# A helical minibinder against molybdopterin converting factor

Target, molybdopterin converting factor from Corynebacterium: MTTQHSDPAYVYEQTGRVTGTVITDAPLESLAAQASKDTLTQAMGALVRFEGIVRDHDGGQSVATLAYEAHPSAPEELARVAAEVAASHPVRIYAAHRTGDVPIGELAFLVLVASAHRGEAFAACAEVADRVKAEVPIWKKQGLVSGETQWVGIDE

Starting binder, 88 residues: SEEELEEEIKKFFREELKERRSQIIAMFKRYREKRKSEEEYEEYVDFIMKMQFAKIYKELKKKFPNVTQEEAMELYEEVKEEFLEELR

Predicted starting complex, target first:
Amino acid sequence: MTTQHSDPAYVYEQTGRVTGTVITDAPLESLAAQASKDTLTQAMGALVRFEGIVRDHDGGQSVATLAYEAHPSAPEELARVAAEVAASHPVRIYAAHRTGDVPIGELAFLVLVASAHRGEAFAACAEVADRVKAEVPIWKKQGLVSGETQWVGIDE
Amino acid sequence: SEEELEEEIKKFFREELKERRSQIIAMFKRYREKRKSEEEYEEYVDFIMKMQFAKIYKELKKKFPNVTQEEAMELYEEVKEEFLEELR
């Protein structure tokens, strides 16, 4: 007897999906639990989580403040990237990016990828992270302890 | 010399933009298809080119650690305008 969730066709049907994409000024930590539940189904055996976390230094300089600015087109571009990666991998994807002031140690960027087996989840997660950095119009400004403001690309 | 250093830095920017050219063109084309005003398009182009500067400057500092962001930005503006003109 085979349960619905063990049928290879049913498992595959659950992939190729974006479970959510979000650009928000709210803490991503508050979204992560529900996003994990939405992304990891009973048919999926792997969940990969990438966290872009704000560090207390960049380029050897101490960072006092960090803020992200997103162009108004960024939500559409994030959704497009996630959808394209989900179309080319047998995975389920959630991606979120925070805007505005992000305290040191808090999440700026969250990617969740679920799949039947871990290899596809790792591959898709890396691709989402790389493409978001390259294609989504978000950048950060950081205030150094020296008082100087720098424009810095998304590098996590 | 200062002139030689500036030309090396401009060359670095040109090479980095060349490497990113197809992505940048694709970004501009996708935005253009959204049928925004010319003012909105120019603002988008400015945003994207600032984003490229930030990425490239991070790499530039590794090779030219004594160049300030202000100096690099001035040199970048010249290269940026050359790059954008070539795309027209």

The binder's first helix faces a charged patch, where its R30 and K34 form salt bridges with target E77, and K34 also with E76. Its second helix crosses the rings of target H71, P137, W139 and W151, and its third lies near the target strand around Q150. Every structure and outcome here comes from computation, not experiment. Mutations are always in the binder, and each variant is built on, and compared with, the best design so far.

## 1. E43I and Q69L

With E43I and Q69L, the binder is predicted to bind worse. Isoleucine cannot keep the hydrogen bond from E43, in helix 2, to target H71, while position 69, in helix 3, still only grazes the target strand. The starting design stays.

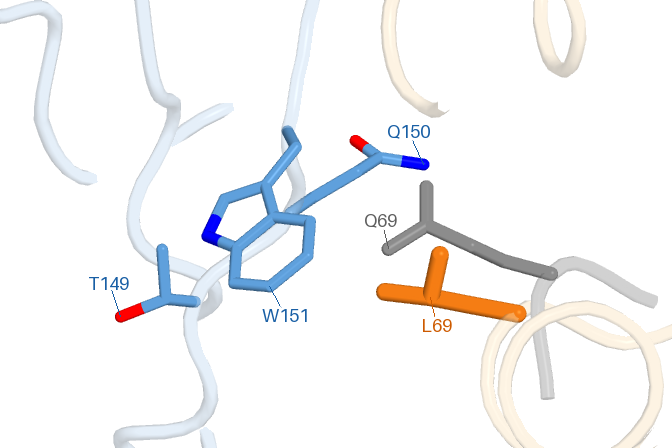
Q69L beside target T149, Q150 and W151, with the old side chain gray, the new one orange and target residues blue. Only one of the repeated predictions is pictured each time, with dashes for its possible hydrogen bonds; a bond that most other predictions lack is treated as absent in the text.

## 2. K55N and Q69H

K55N and Q69H improve the modelled interface, and both are kept. In helix 2, N55 preserves lysine's hydrogen bond to the target K133 backbone. The likelier source of the gain is H69, whose polar ring lies against target Q150 and W151 and hydrogen-bonds to the W151 backbone. Binder A54 also gains a backbone hydrogen bond with target G153, although E43 loses its bond to target H71.

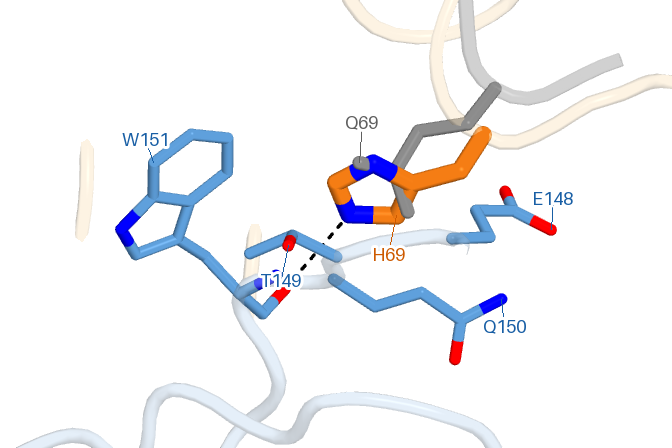
Q69H with target E148, T149, Q150 and W151.

## 3. Y44E, I48Y and F53G

The combination of Y44E, I48Y and F53G is computed to be highly unfavorable and is dropped. No reliable pose emerges, so explanations are tentative: glutamate removes a ring that rested on target H71, tyrosine may crowd target P137, and glycine may loosen helix 2.

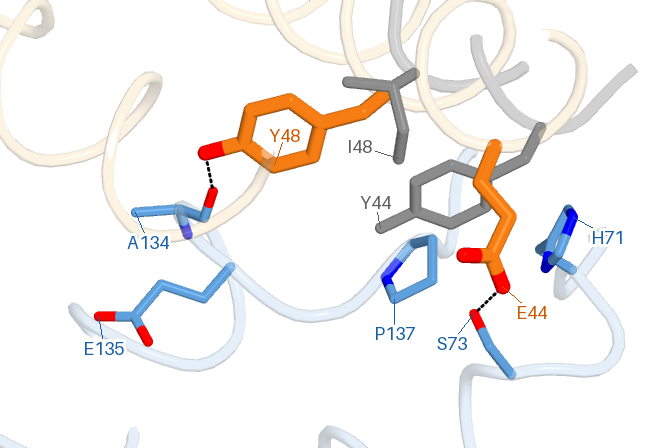
Y44E and I48Y near target H71, S73 and P137.

## 4. A54P and H69Q

A54P with H69Q is expected to hurt, and neither is retained. Proline touches target W139 but, lacking an amide hydrogen, fits a helix poorly, and the backbone bond to target G153 disappears. Returning to Q69 also forfeits histidine's hold on target Q150 and W151.

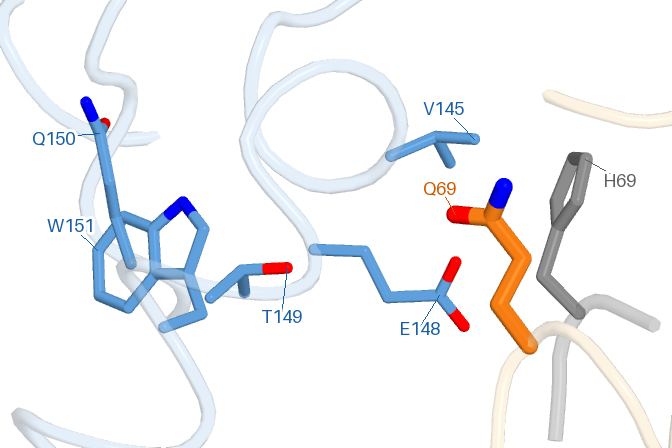
H69Q beside target T149, Q150 and W151.

## 5. Q23V, R30F and F47L

The variant carrying Q23V, R30F and F47L is predicted to bind far worse and is set aside. Its placement is uncertain. Phenylalanine cannot reproduce R30's salt bridge with target E77, a plausible cost that cannot be separated from the other changes.

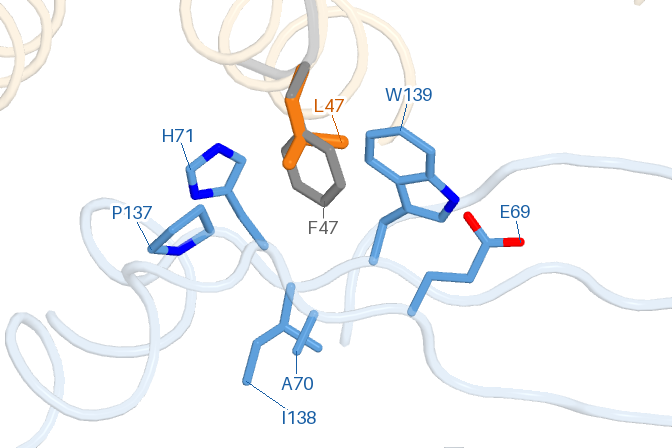
F47L, laid onto the earlier design's pose, near target H71, P137 and W139.

## 6. Q23H, M27L and F47M

Q23H, M27L and F47M are expected to give a much weaker binder and are discarded. Binder Q23 and M27 ordinarily meet target E135, and F47 covers target H71, P137 and W139. Without a dependable pose for the variant, the cause remains open.

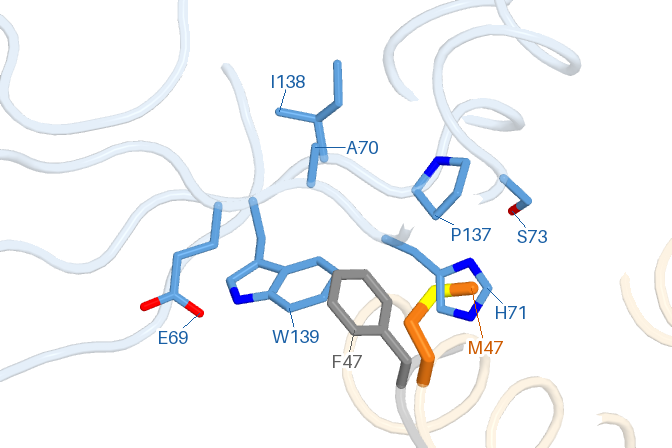
F47M among target H71, P137 and W139.

## 7. I48T, M51F and N55V

Under I48T, M51F and N55V, the modelled interface deteriorates sharply, so none is adopted. The binder cannot be placed with confidence. Threonine and valine branch close to the backbone and may destabilize helix 2, and valine's side chain cannot hydrogen-bond to target K133.

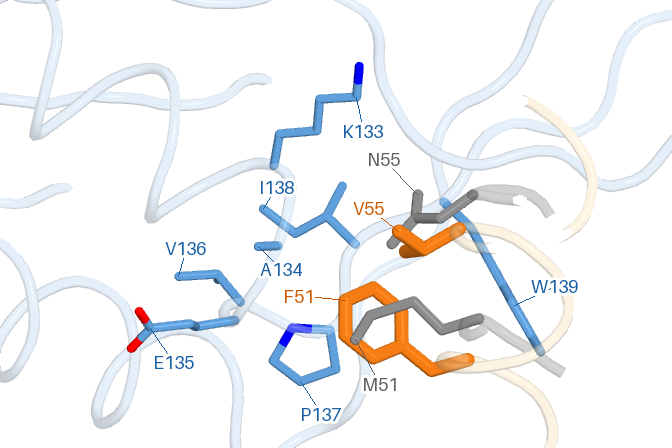
M51F and N55V facing target K133, E135 and P137.

## 8. R30Y and K50R

Pairing R30Y with K50R is expected to hurt greatly, and the best design so far stands. Tyrosine removes the charge that paired with target E77, while arginine alters a side chain lying on target W139. Either may matter, but no trustworthy pose distinguishes them.

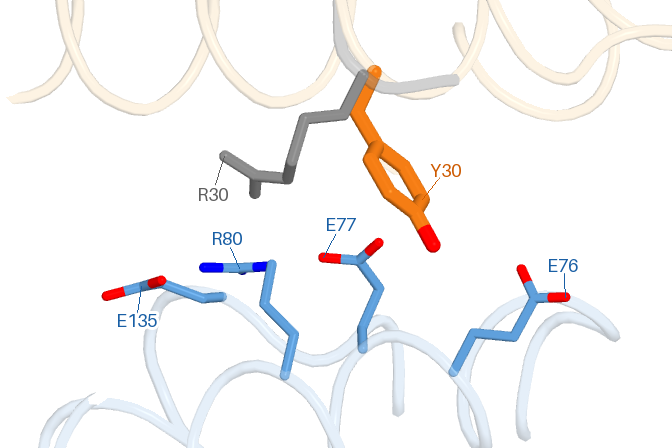
R30Y, superimposed on the earlier design's pose, with target E76, E77 and R80.

## 9. Y31G and F53Y

Y31G and F53Y are together computed to be strongly unfavorable and are left behind. Glycine strips away the ring that met target H71 and S73 and may make helix 1 more flexible. It seems the likelier cause, since position 53 merely brushes target W151 with either side chain.

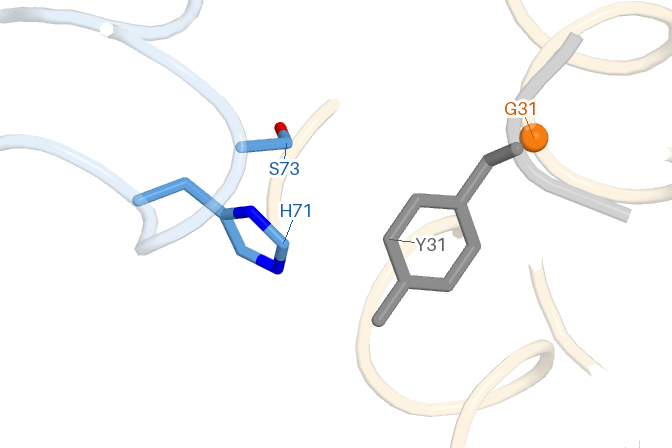
Y31G opposite target H71 and S73.

## 10. Y44P and F53K

Predicted binding is far worse with Y44P and F53K, and neither is kept. No convincing pose is found. Proline removes the aromatic partner of target H71 and probably distorts helix 2, while replacing F53 could disturb the binder's own packing.

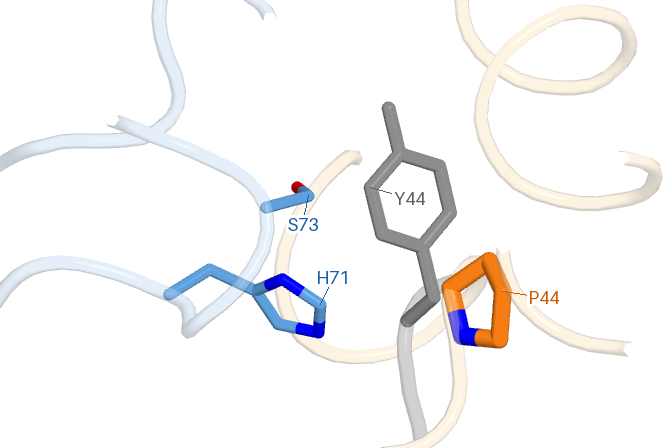
Y44P, placed on the earlier design's pose, beside target H71 and S73.

## 11. F47A and K62R

F47A plus K62R is predicted to bind better and becomes the best design so far. Alanine still reaches target H71 and W139, whereas R62, like the lysine before it, makes no lasting contact. Binder N55 gains a further hydrogen bond to target K133. The smaller residue at 47 may let helix 2 settle differently, though neither mutation is tested alone.

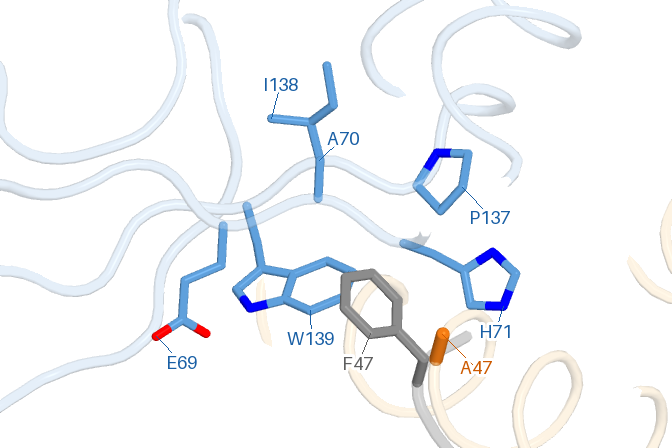
F47A with target A70, H71, P137 and W139.

## 12. R30L and Y31F

The modelled interface deteriorates with R30L and Y31F, so both are dropped. F31 keeps tyrosine's contacts with target H71 and S73. L30 still touches target R80 and removes a pairing of like charges, but loses the salt bridge to target E77, which suggests that the bridge outweighs the repulsion.

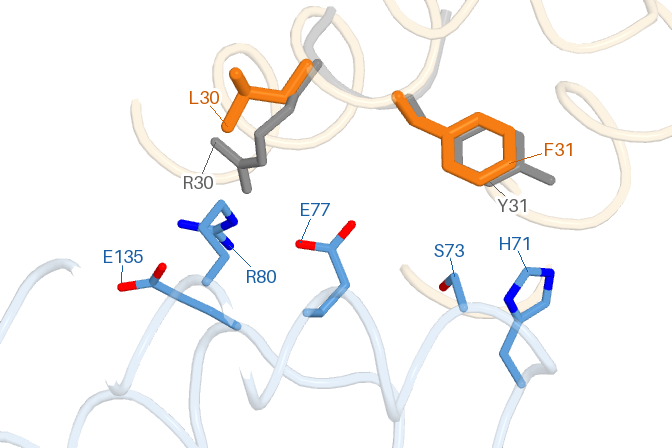
R30L and Y31F near target H71, S73, E77 and R80.

## 13. K50L, A54H and K58Q

A much weaker binder is expected from K50L, A54H and K58Q, and none carries forward. H54 adds contacts with target W139 and W151, and Q58 hydrogen-bonds to target K133 and G153. However, the salt bridges from K50 to target E69 and from K58 to target D58 vanish, and helix 3 loses some packing. The new contacts apparently cannot compensate.

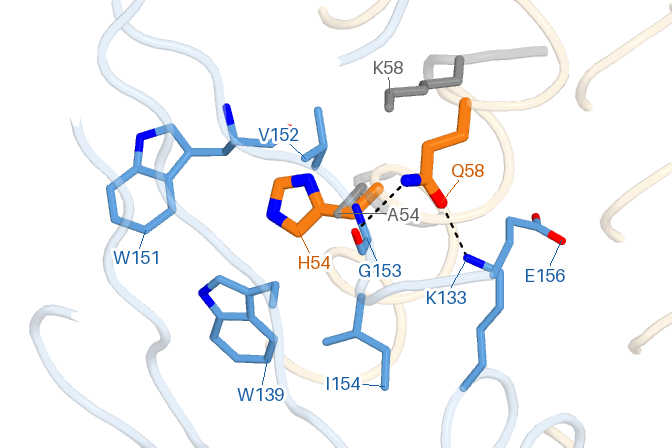
A54H and K58Q among target K133, W139, W151 and G153.

## 14. M51G and H69Y

M51G and H69Y are expected to hurt severely and are rejected. Glycine gives up methionine's contacts with target E135 and P137, probably leaving a gap. Y69 keeps the hydrogen bond to the target W151 backbone but no longer packs against that residue.

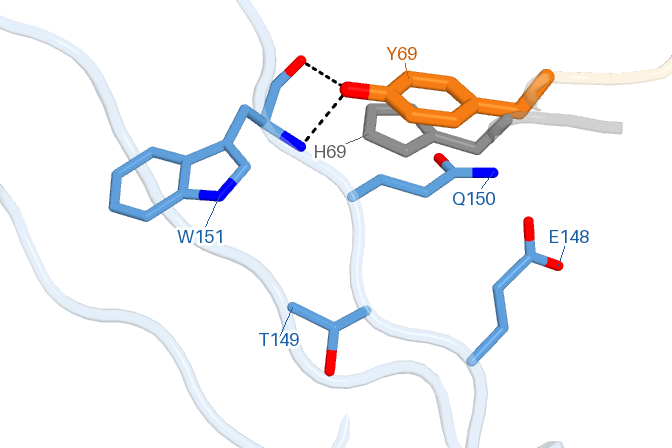
H69Y alongside target Q150 and W151.

## 15. A54I, Y57R and M73A

With A54I, Y57R and M73A, the design is predicted to bind much worse and goes no further. I54 touches target W139 and W151 but loses the backbone bond to G153. R57 surrenders tyrosine's contact with target V152, and A73 falls short of target W151. A looser fit along this strand is a plausible cause.

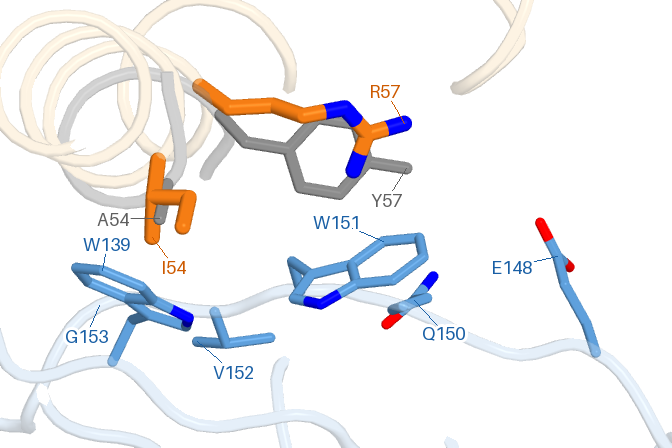
A54I and Y57R near target W139, W151, V152 and G153.

## 16. Q23L, R35Q and M51L

The set Q23L, R35Q and M51L is computed to be favorable and is kept. L23 rests against target E135, which glutamine only skimmed. L51 keeps target P137 and exchanges E135 for W139, arguably a better neighbor for a nonpolar side chain. Position 35, in a loop, has no stable target contact before or after. The individual contributions are unresolved.

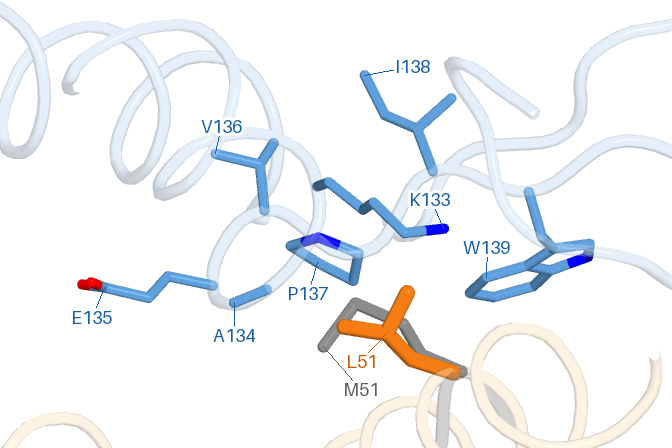
M51L with target E135, P137 and W139.

## What this target wants from a binder

The best design overall carries Q23L, R35Q, F47A, M51L, K55N, K62R and Q69H. Its interface is confidently modelled, and it is predicted to bind far better than the start.

Final sequence: SEEELEEEIKKFFREELKERRSLIIAMFKRYREKQKSEEEYEEYVDAIMKLQFANIYKELKRKFPNVTHEEAMELYEEVKEEFLEELR

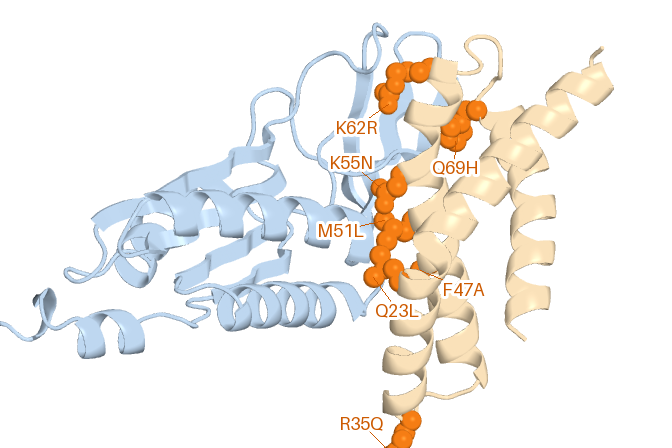
The final complex, with the target pale blue, the binder pale orange and side chains that differ from the start as orange spheres.

The predictions favor positive side chains opposite the target's acids: binder R30 and K34 at the E76 and E77 patch, K50 at E69, and K58 at D58. They also favor aromatic residues at binder positions 31 and 44 against target H71, and modest nonpolar ones, A47 and L51, over target W139.

Along the target's Q150 to G153 stretch, the preferred arrangement is a small A54 that allows backbone hydrogen bonding, H69 for both packing and a hydrogen bond, and Y57 and M73 for nonpolar cover. A polar N55 serves target K133.

Because the mutations come in groups, these preferences are inferences. The predictions argue against glycine or proline in the contacting helices, bulk at position 54, and trading salt bridges for extra neutral contacts.